Biochemist: The target is a DUF4489 domain-containing protein from Clostridium: MSEVILRANSGGVGPFPVFTTPLVEEMPVVSVSIDTTQLRNPATLLTFTAQINMPAELNVNLAFTIKKYSSQGGVQTIGGTYVFSSIAELLEAEAFSFQFFDNGNARGNFTYAVQVAPNSFIGIAPGLTITNAVLSALAVEQA

The starting minibinder is: MDYDKMTEEELKKVARELYDSGDYPKSELSYWYRDADGQVFFFFKDGYVFIVDDDDVNVYKDR

The two are predicted to dock like this:
Amino acid sequence: MSEVILRANSGGVGPFPVFTTPLVEEMPVVSVSIDTTQLRNPATLLTFTAQINMPAELNVNLAFTIKKYSSQGGVQTIGGTYVFSSIAELLEAEAFSFQFFDNGNARGNFTYAVQVAPNSFIGIAPGLTITNAVLSALAVEQA
Amino acid sequence: MDYDKMTEEELKKVARELYDSGDYPKSELSYWYRDADGQVFFFFKDGYVFIVDDDDVNVYKDR
């Protein structure tokens, strides 16, 4: 019988300010902690979903990344860069989601965080928000 | 510490004190974030990240 642990948290970010320079640091959207110390050869499916709310008449280009924090392994970026790109003609709300399967098999107490940065300041307009963000971690025992 | 009930100004003071208590290069707080479980993240411009809750402070270098 395989054991399963599900953890999920909600979050969000914004409204985004007016950027006067192109340098924008990554902002946290949502994080979730999960304890896999009792699972043999654990693997964790991460699922991120959110609503992106865009003011009218702008181009939006956002880069999302996943950070994994561990007392034993430090911090690492896992998965890829997940890009949201859209052209808003009117006030719009769009769903955005991605998954990543973290199959490193190490046991531990991990914190996963999704962070977002604009790819350029031209792709961000004041008032953009990310709402109803959820990050879930579904850990399964593989042995 | 009960980070869950601190104001933004109190959190910034805590972040400053935590950072200054170690042997770190000079840096400024970039962001703070409180997750739904009450954990607080302090992101410093030089890539140091502090994840704190009532019982623990964990320090990471992310760049």

Structural biologist: All structures and binding outcomes here are computational estimates, not measurements.

Biochemist: Would you class binder changes Y31->K and V49->L as affinity-enhancing, affinity-reducing or neutral?

Structural biologist: Strongly affinity-reducing, by prediction. In the starting design, binder Y31 on the first strand rests against target M27, and V49 on the third against target Y69. The candidate cannot be placed reliably on the target, so its contacts are unknown. The start remains the incumbent, our best design so far.

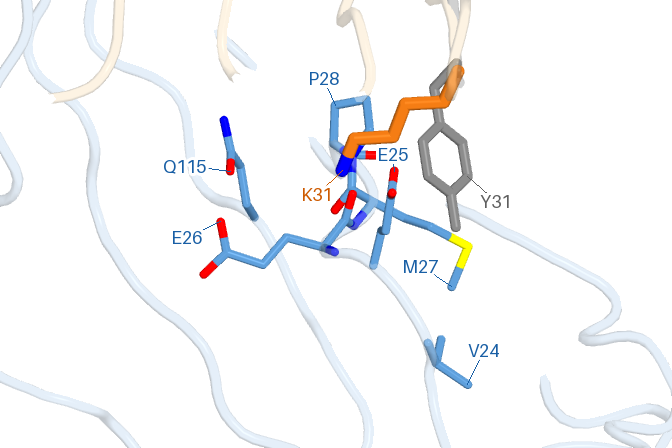
Y31->K overlaid on the earlier pose near target M27 and P28, with the old side chain gray, the new one orange and target residues blue. Only one of the repeated predictions is pictured each time, with dashes for its possible hydrogen bonds; only those that persist from model to model count as bonds in the text.

Biochemist: Do D35->H and A36->L improve or worsen binding?

Structural biologist: They greatly worsen predicted binding and are dropped. On the binder's first strand, D35 hydrogen-bonds to target S31 and A36 touches target N9. Larger side chains may crowd this polar patch, though there is no dependable model of the new complex.

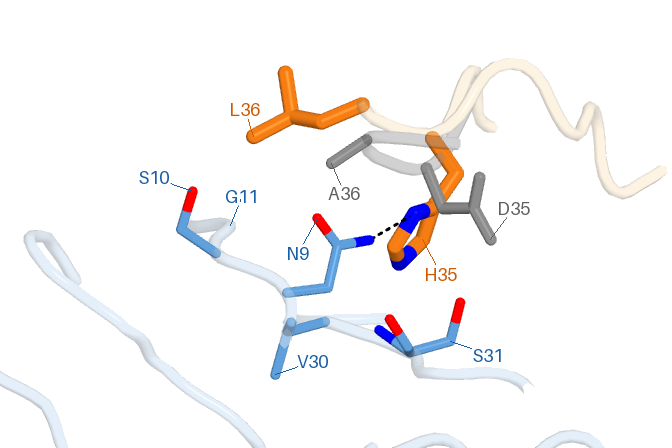
D35->H and A36->L beside target N9 and S31.

Biochemist: Do F41->M, I51->E and D62->T raise, lower or preserve binding?

Structural biologist: They lower it sharply in the prediction, leaving no trustworthy pose. Binder strand residues F41 and I51 both lie against target Y69, while loop residue D62 forms a salt bridge with target K67. Putting a charge in the hydrophobic patch could hurt, as could losing the bridge. The incumbent stays.

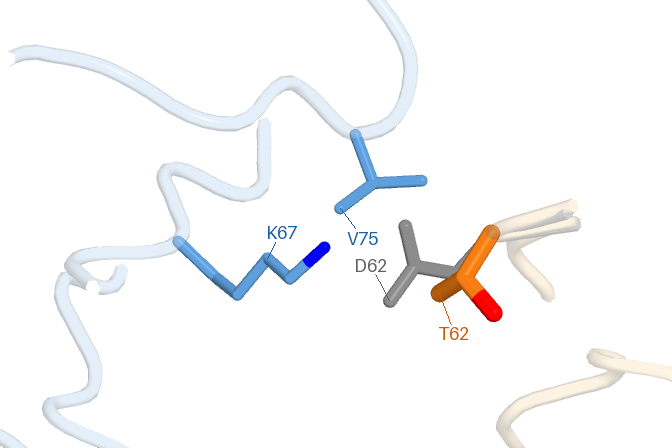
D62->T overlaid on the earlier pose, with target K67 and V75.

Biochemist: How would you classify A36->G with F41->V and D62->Q?

Structural biologist: As strongly affinity-reducing in the model, so it is set aside. The binder gives up the methyl against target N9, the ring against target S31, Y69 and T111, and the charge paired with target K67. With the new placement uncertain, I cannot say which loss matters.

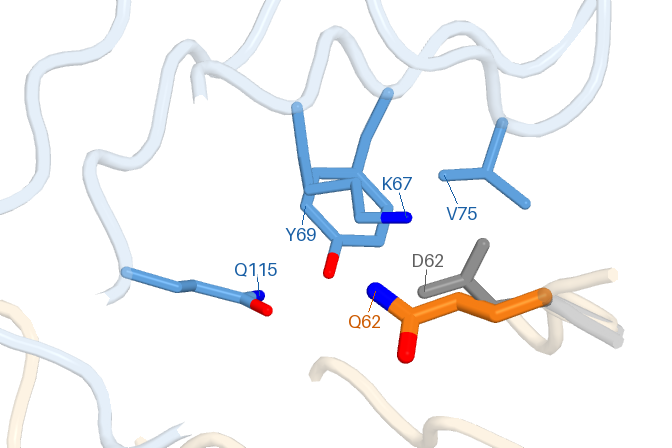
D62->Q overlaid on the earlier pose, with target K67, Y69, V75 and Q115.

Biochemist: Is binding better or worse with Y33->T, D37->T and D62->L?

Structural biologist: It is predicted to be far worse, with no settled pose, and the incumbent holds. Binder Y33, on the first strand, covers target P28 and V29, which threonine may be too short to do. The other changes remove the loop carboxylates that pair with target R7 and K67.

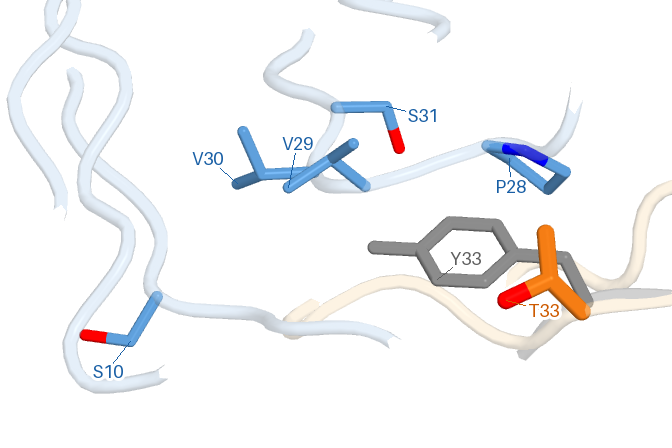
Y33->T overlaid on the earlier pose, with target P28 and V29.

Biochemist: Do S30->R, F41->L and V49->W raise, lower or preserve affinity?

Structural biologist: They lower expected affinity steeply, so none is kept. Binder S30, on the first strand, hydrogen-bonds to target E25, and binder F41 and V49 meet target Y69. Arginine and tryptophan may be too bulky here, but no credible complex emerges to check that.

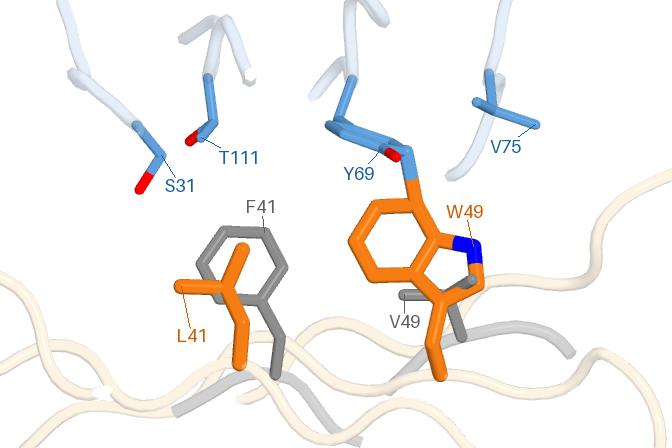
F41->L and V49->W near target S31, Y69 and T111.

Biochemist: Which class fits Y33->F, D35->N and A36->G?

Structural biologist: Affinity-enhancing, as computed, and this becomes the incumbent. Binder F33 keeps the ring against target P28 and V29 and adds V30, so the hydroxyl seems dispensable. Binder N35 retains the hydrogen bond to target S31 and gains a backbone hydrogen bond with N9, while binder G36 has no steady contact. Elsewhere, binder Y31 gains a hydrogen bond to the target E26 backbone, and binder D37 loses its bond to target N9. No single change can take the credit.

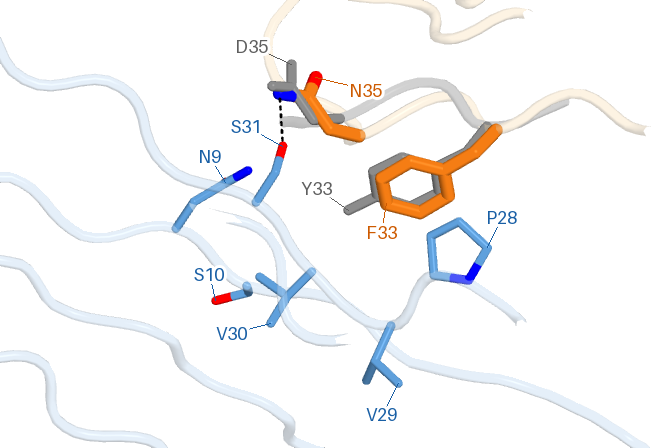
Y33->F and D35->N with target N9, P28, V29, V30 and S31.

Biochemist: Can you tell me whether F41->V and D53->S improve or worsen binding?

Structural biologist: They improve predicted binding, and both carry forward. Binder V41 loses target Y69 and only grazes S31 and T111; binder position 53, on the third strand, has no steady contact either way. Binder F33 now reaches target S31, R34 takes over from N35 the backbone hydrogen bond with target N9, and N35 makes one with target R7, although binder Y31 loosens its hold. A smaller residue at 41 may let the first strand settle differently. F41->V also appears in an earlier losing candidate, so context seems to matter.

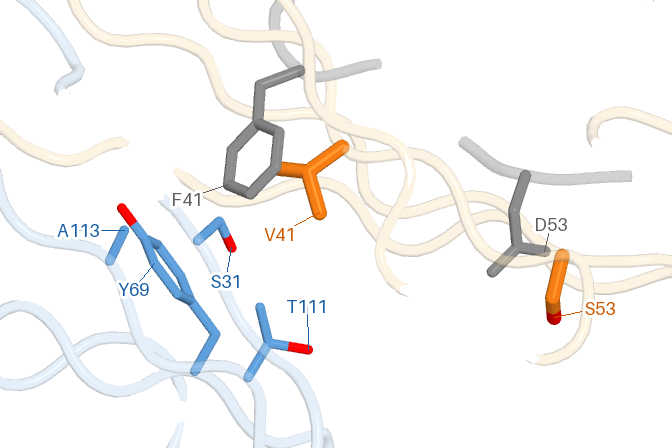
F41->V and D53->S, with target S31, Y69 and T111.

Biochemist: Is binding raised, lowered or preserved by S30->T, R34->Q and Y60->W?

Structural biologist: Greatly lowered in the model, so the incumbent stays. Binder S30 only brushes target P28, and R34 has its backbone bond with target N9. Binder Y60, on the fourth strand, nestles among target Y69, S70, G74 and V75 and hydrogen-bonds to the S70 and S71 backbone. Tryptophan is larger and lacks the hydroxyl, so it may fit poorly, but the new pose is unreliable.

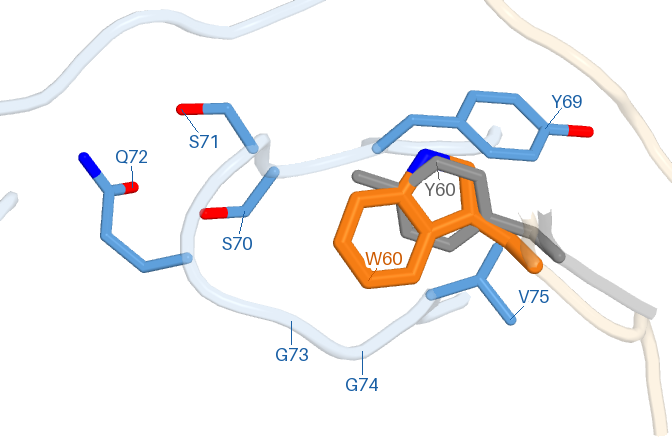
Y60->W beside target Y69, S70, S71, G74 and V75.

Biochemist: Is V41->S with Y60->F enhancing, reducing or neutral?

Structural biologist: It reduces predicted affinity and is not kept. Binder S41 gains a hydrogen bond to target S31, while binder N35 gains contact with target S33 but loses its bond to N9. Binder F60 keeps the ring contacts but loses the bonds to the target S70 and S71 backbone. That suggests the hydroxyl is useful, though the serine could also be responsible.

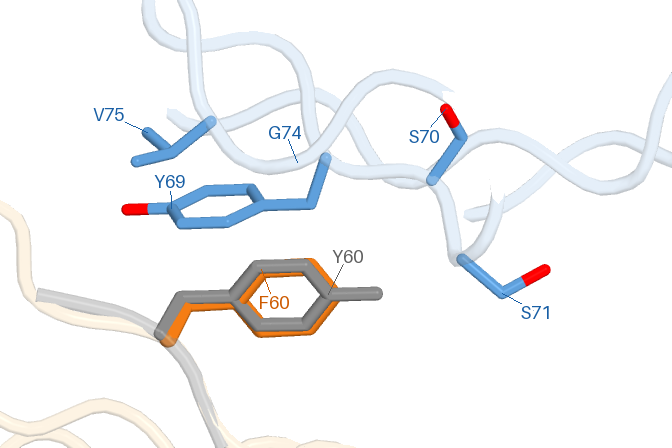
Y60->F beside target Y69, S70, S71, G74 and V75.

Biochemist: Do S30->N, R34->I and I51->V help or harm binding?

Structural biologist: They are predicted to harm it badly and are discarded. Binder I51 leans on target Y69 and T111, where the shorter valine might leave a gap. Binder S30 makes little contact, and isoleucine at 34 might disturb the backbone bond with target N9. Without a convincing pose, both ideas are tentative.

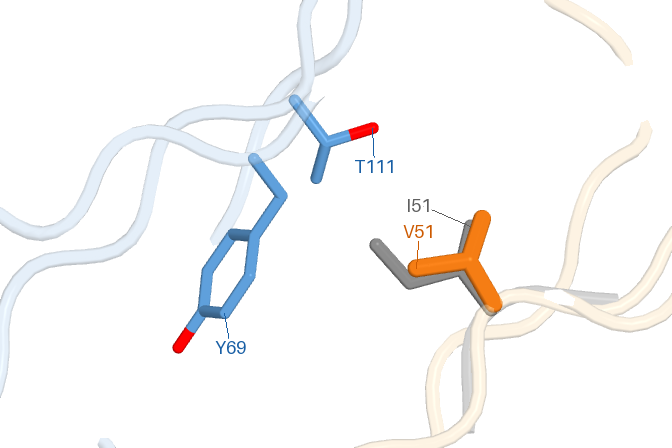
I51->V overlaid on the earlier pose, with target Y69 and T111.

Biochemist: Do L29->I, N35->D and V41->F raise, lower or preserve binding?

Structural biologist: They lower computed binding by a wide margin, so the incumbent stands. Binder loop position 29 has no steady contact before or after. Binder N35 hydrogen-bonds with target R7, N9, S31 and S33, whereas D35 reaches only N9 and S31. Binder F41 regains target Y69, and binder Y31 and D62 recover old contacts, but F33 loses target S31, R34 loses target N9, and Q39 loses its bond to target T111. I infer that the network around binder N35 is worth more than the recovered contacts.

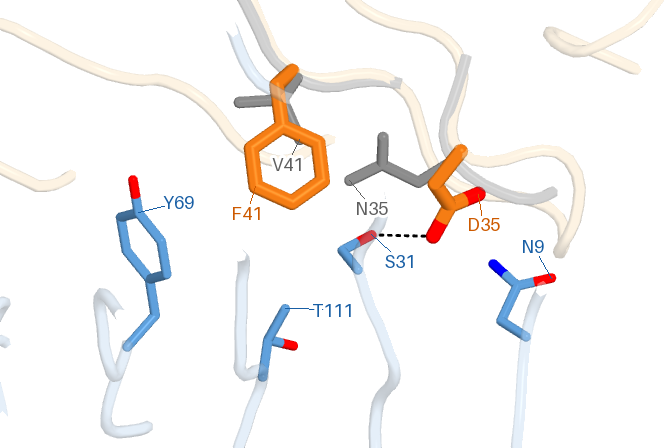
N35->D and V41->F, with the old binder overlaid on the new pose near target N9, S31, Y69 and T111.

Biochemist: Do M1->P, V14->A and Q39->K improve or worsen it?

Structural biologist: They improve modelled binding, giving a new incumbent. Binder positions 1, at the terminus, and 14, in the helix, have no steady target contact in either form. On the second strand, Q39 hydrogen-bonds to target S33 and T111, while K39 merely skims those and target N109. Binder N35 gains packing against target S33, but the contacts do not really explain the improvement.

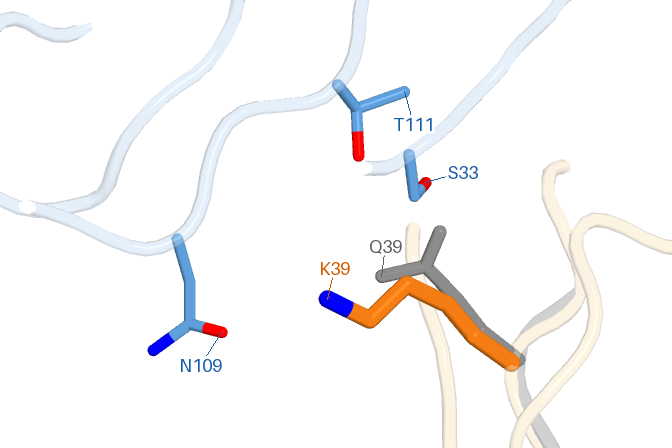
Q39->K near target S33, N109 and T111.

Biochemist: How do you classify E8->D, W32->L and D46->N?

Structural biologist: Neutral, by prediction, so the incumbent remains. These binder positions, in the helix, first strand and a loop respectively, make no lasting target contact before or after. Binder Y31 gains contact with target P28, without evident benefit.

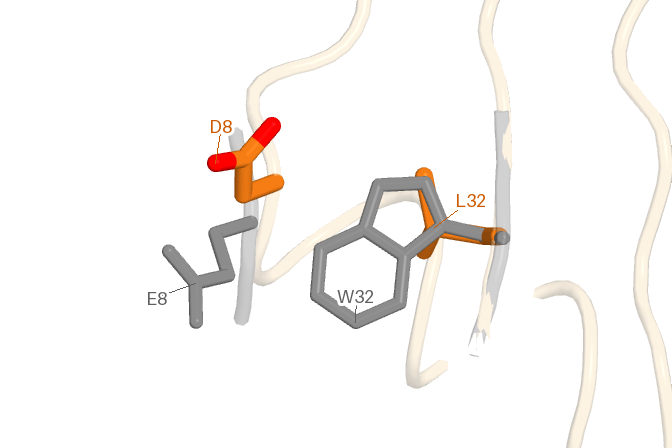
E8->D and W32->L, with no target residue close enough to draw.

Biochemist: Is binding better or worse with T7->S, R16->Q and D54->P?

Structural biologist: Neither; the prediction looks neutral, and they are not adopted. Binder loop positions 7 and 54 and helix position 16 do not engage the target in either version. Elsewhere, binder Y31 picks up target M27 and P28, while F43 loses target A113 and Y60 loses target V75, perhaps an even trade.

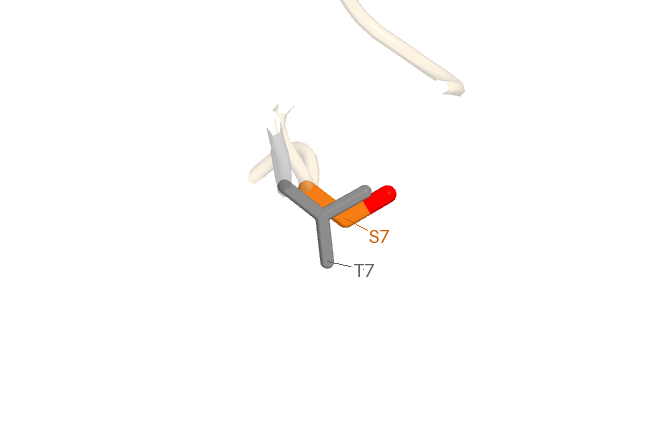
T7->S, with no target residue close enough to draw.

Biochemist: Do Y31->F, K39->I and K45->W raise, lower or preserve binding?

Structural biologist: They lower expected binding severely and are rejected. Binder Y31 lightly touches target P28, K39 sits by the polar target residues S33, N109 and T111, and loop residue K45 lies against target E25. Hydrophobic replacements for the lysines may suit these surroundings poorly, though the candidate's placement is too uncertain to tell.

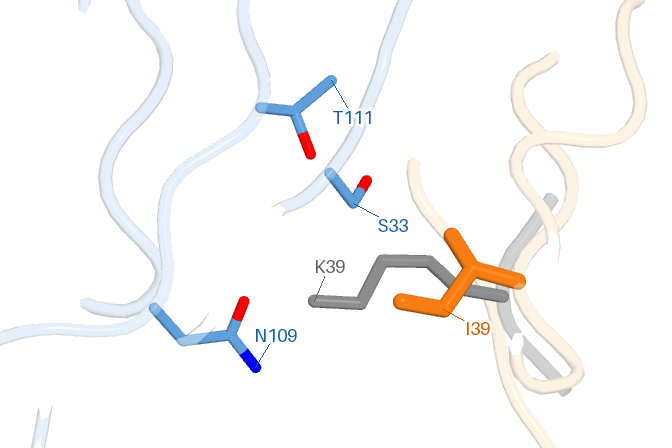
K39->I near target S33, N109 and T111.

Biochemist: Which design is best overall?

Structural biologist: The one carrying M1->P, V14->A, Y33->F, D35->N, A36->G, Q39->K, F41->V and D53->S. It is predicted to bind far better than the start, with a confidently modelled interface.

Its sequence is: PDYDKMTEEELKKAARELYDSGDYPKSELSYWFRNGDGKVVFFFKDGYVFIVSDDDVNVYKDR

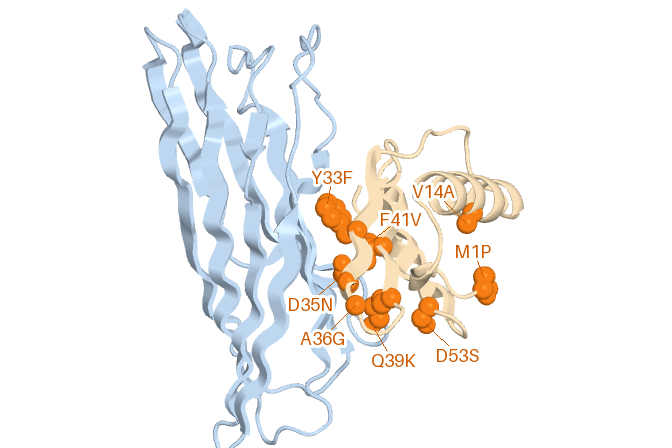
The whole final complex, with the target pale blue, the binder pale orange and side chains that differ from the start as orange spheres.

Biochemist: What does this target want from a binder?

Structural biologist: The predictions favor hydrophobic contacts beside a polar network. On the binder's first strand, that means an aromatic F33 over target P28 through S31, a backbone hydrogen bond from position 34 to target N9, and a neutral amide, N35, bonding with target R7, N9, S31 and S33. An acidic binder D37 pairs with target R7, and binder F43 covers target P28 and A113.

Around target Y69, they favor aliphatic binder residues V49 and I51, a tyrosine at 60 that also hydrogen-bonds to the target S70 and S71 backbone, and D62 bonding to target Y69 and Q115. Basic binder residues K45 and R63 lie against target E25, and a compact valine suits binder position 41 in this setting.

They disfavor candidates that restore binder D35 and F41 together, remove the ring at 33, replace Y60, shorten or charge I51, or make 39 and 45 hydrophobic. Those changes all come in combinations, so each warning about a single position remains an inference.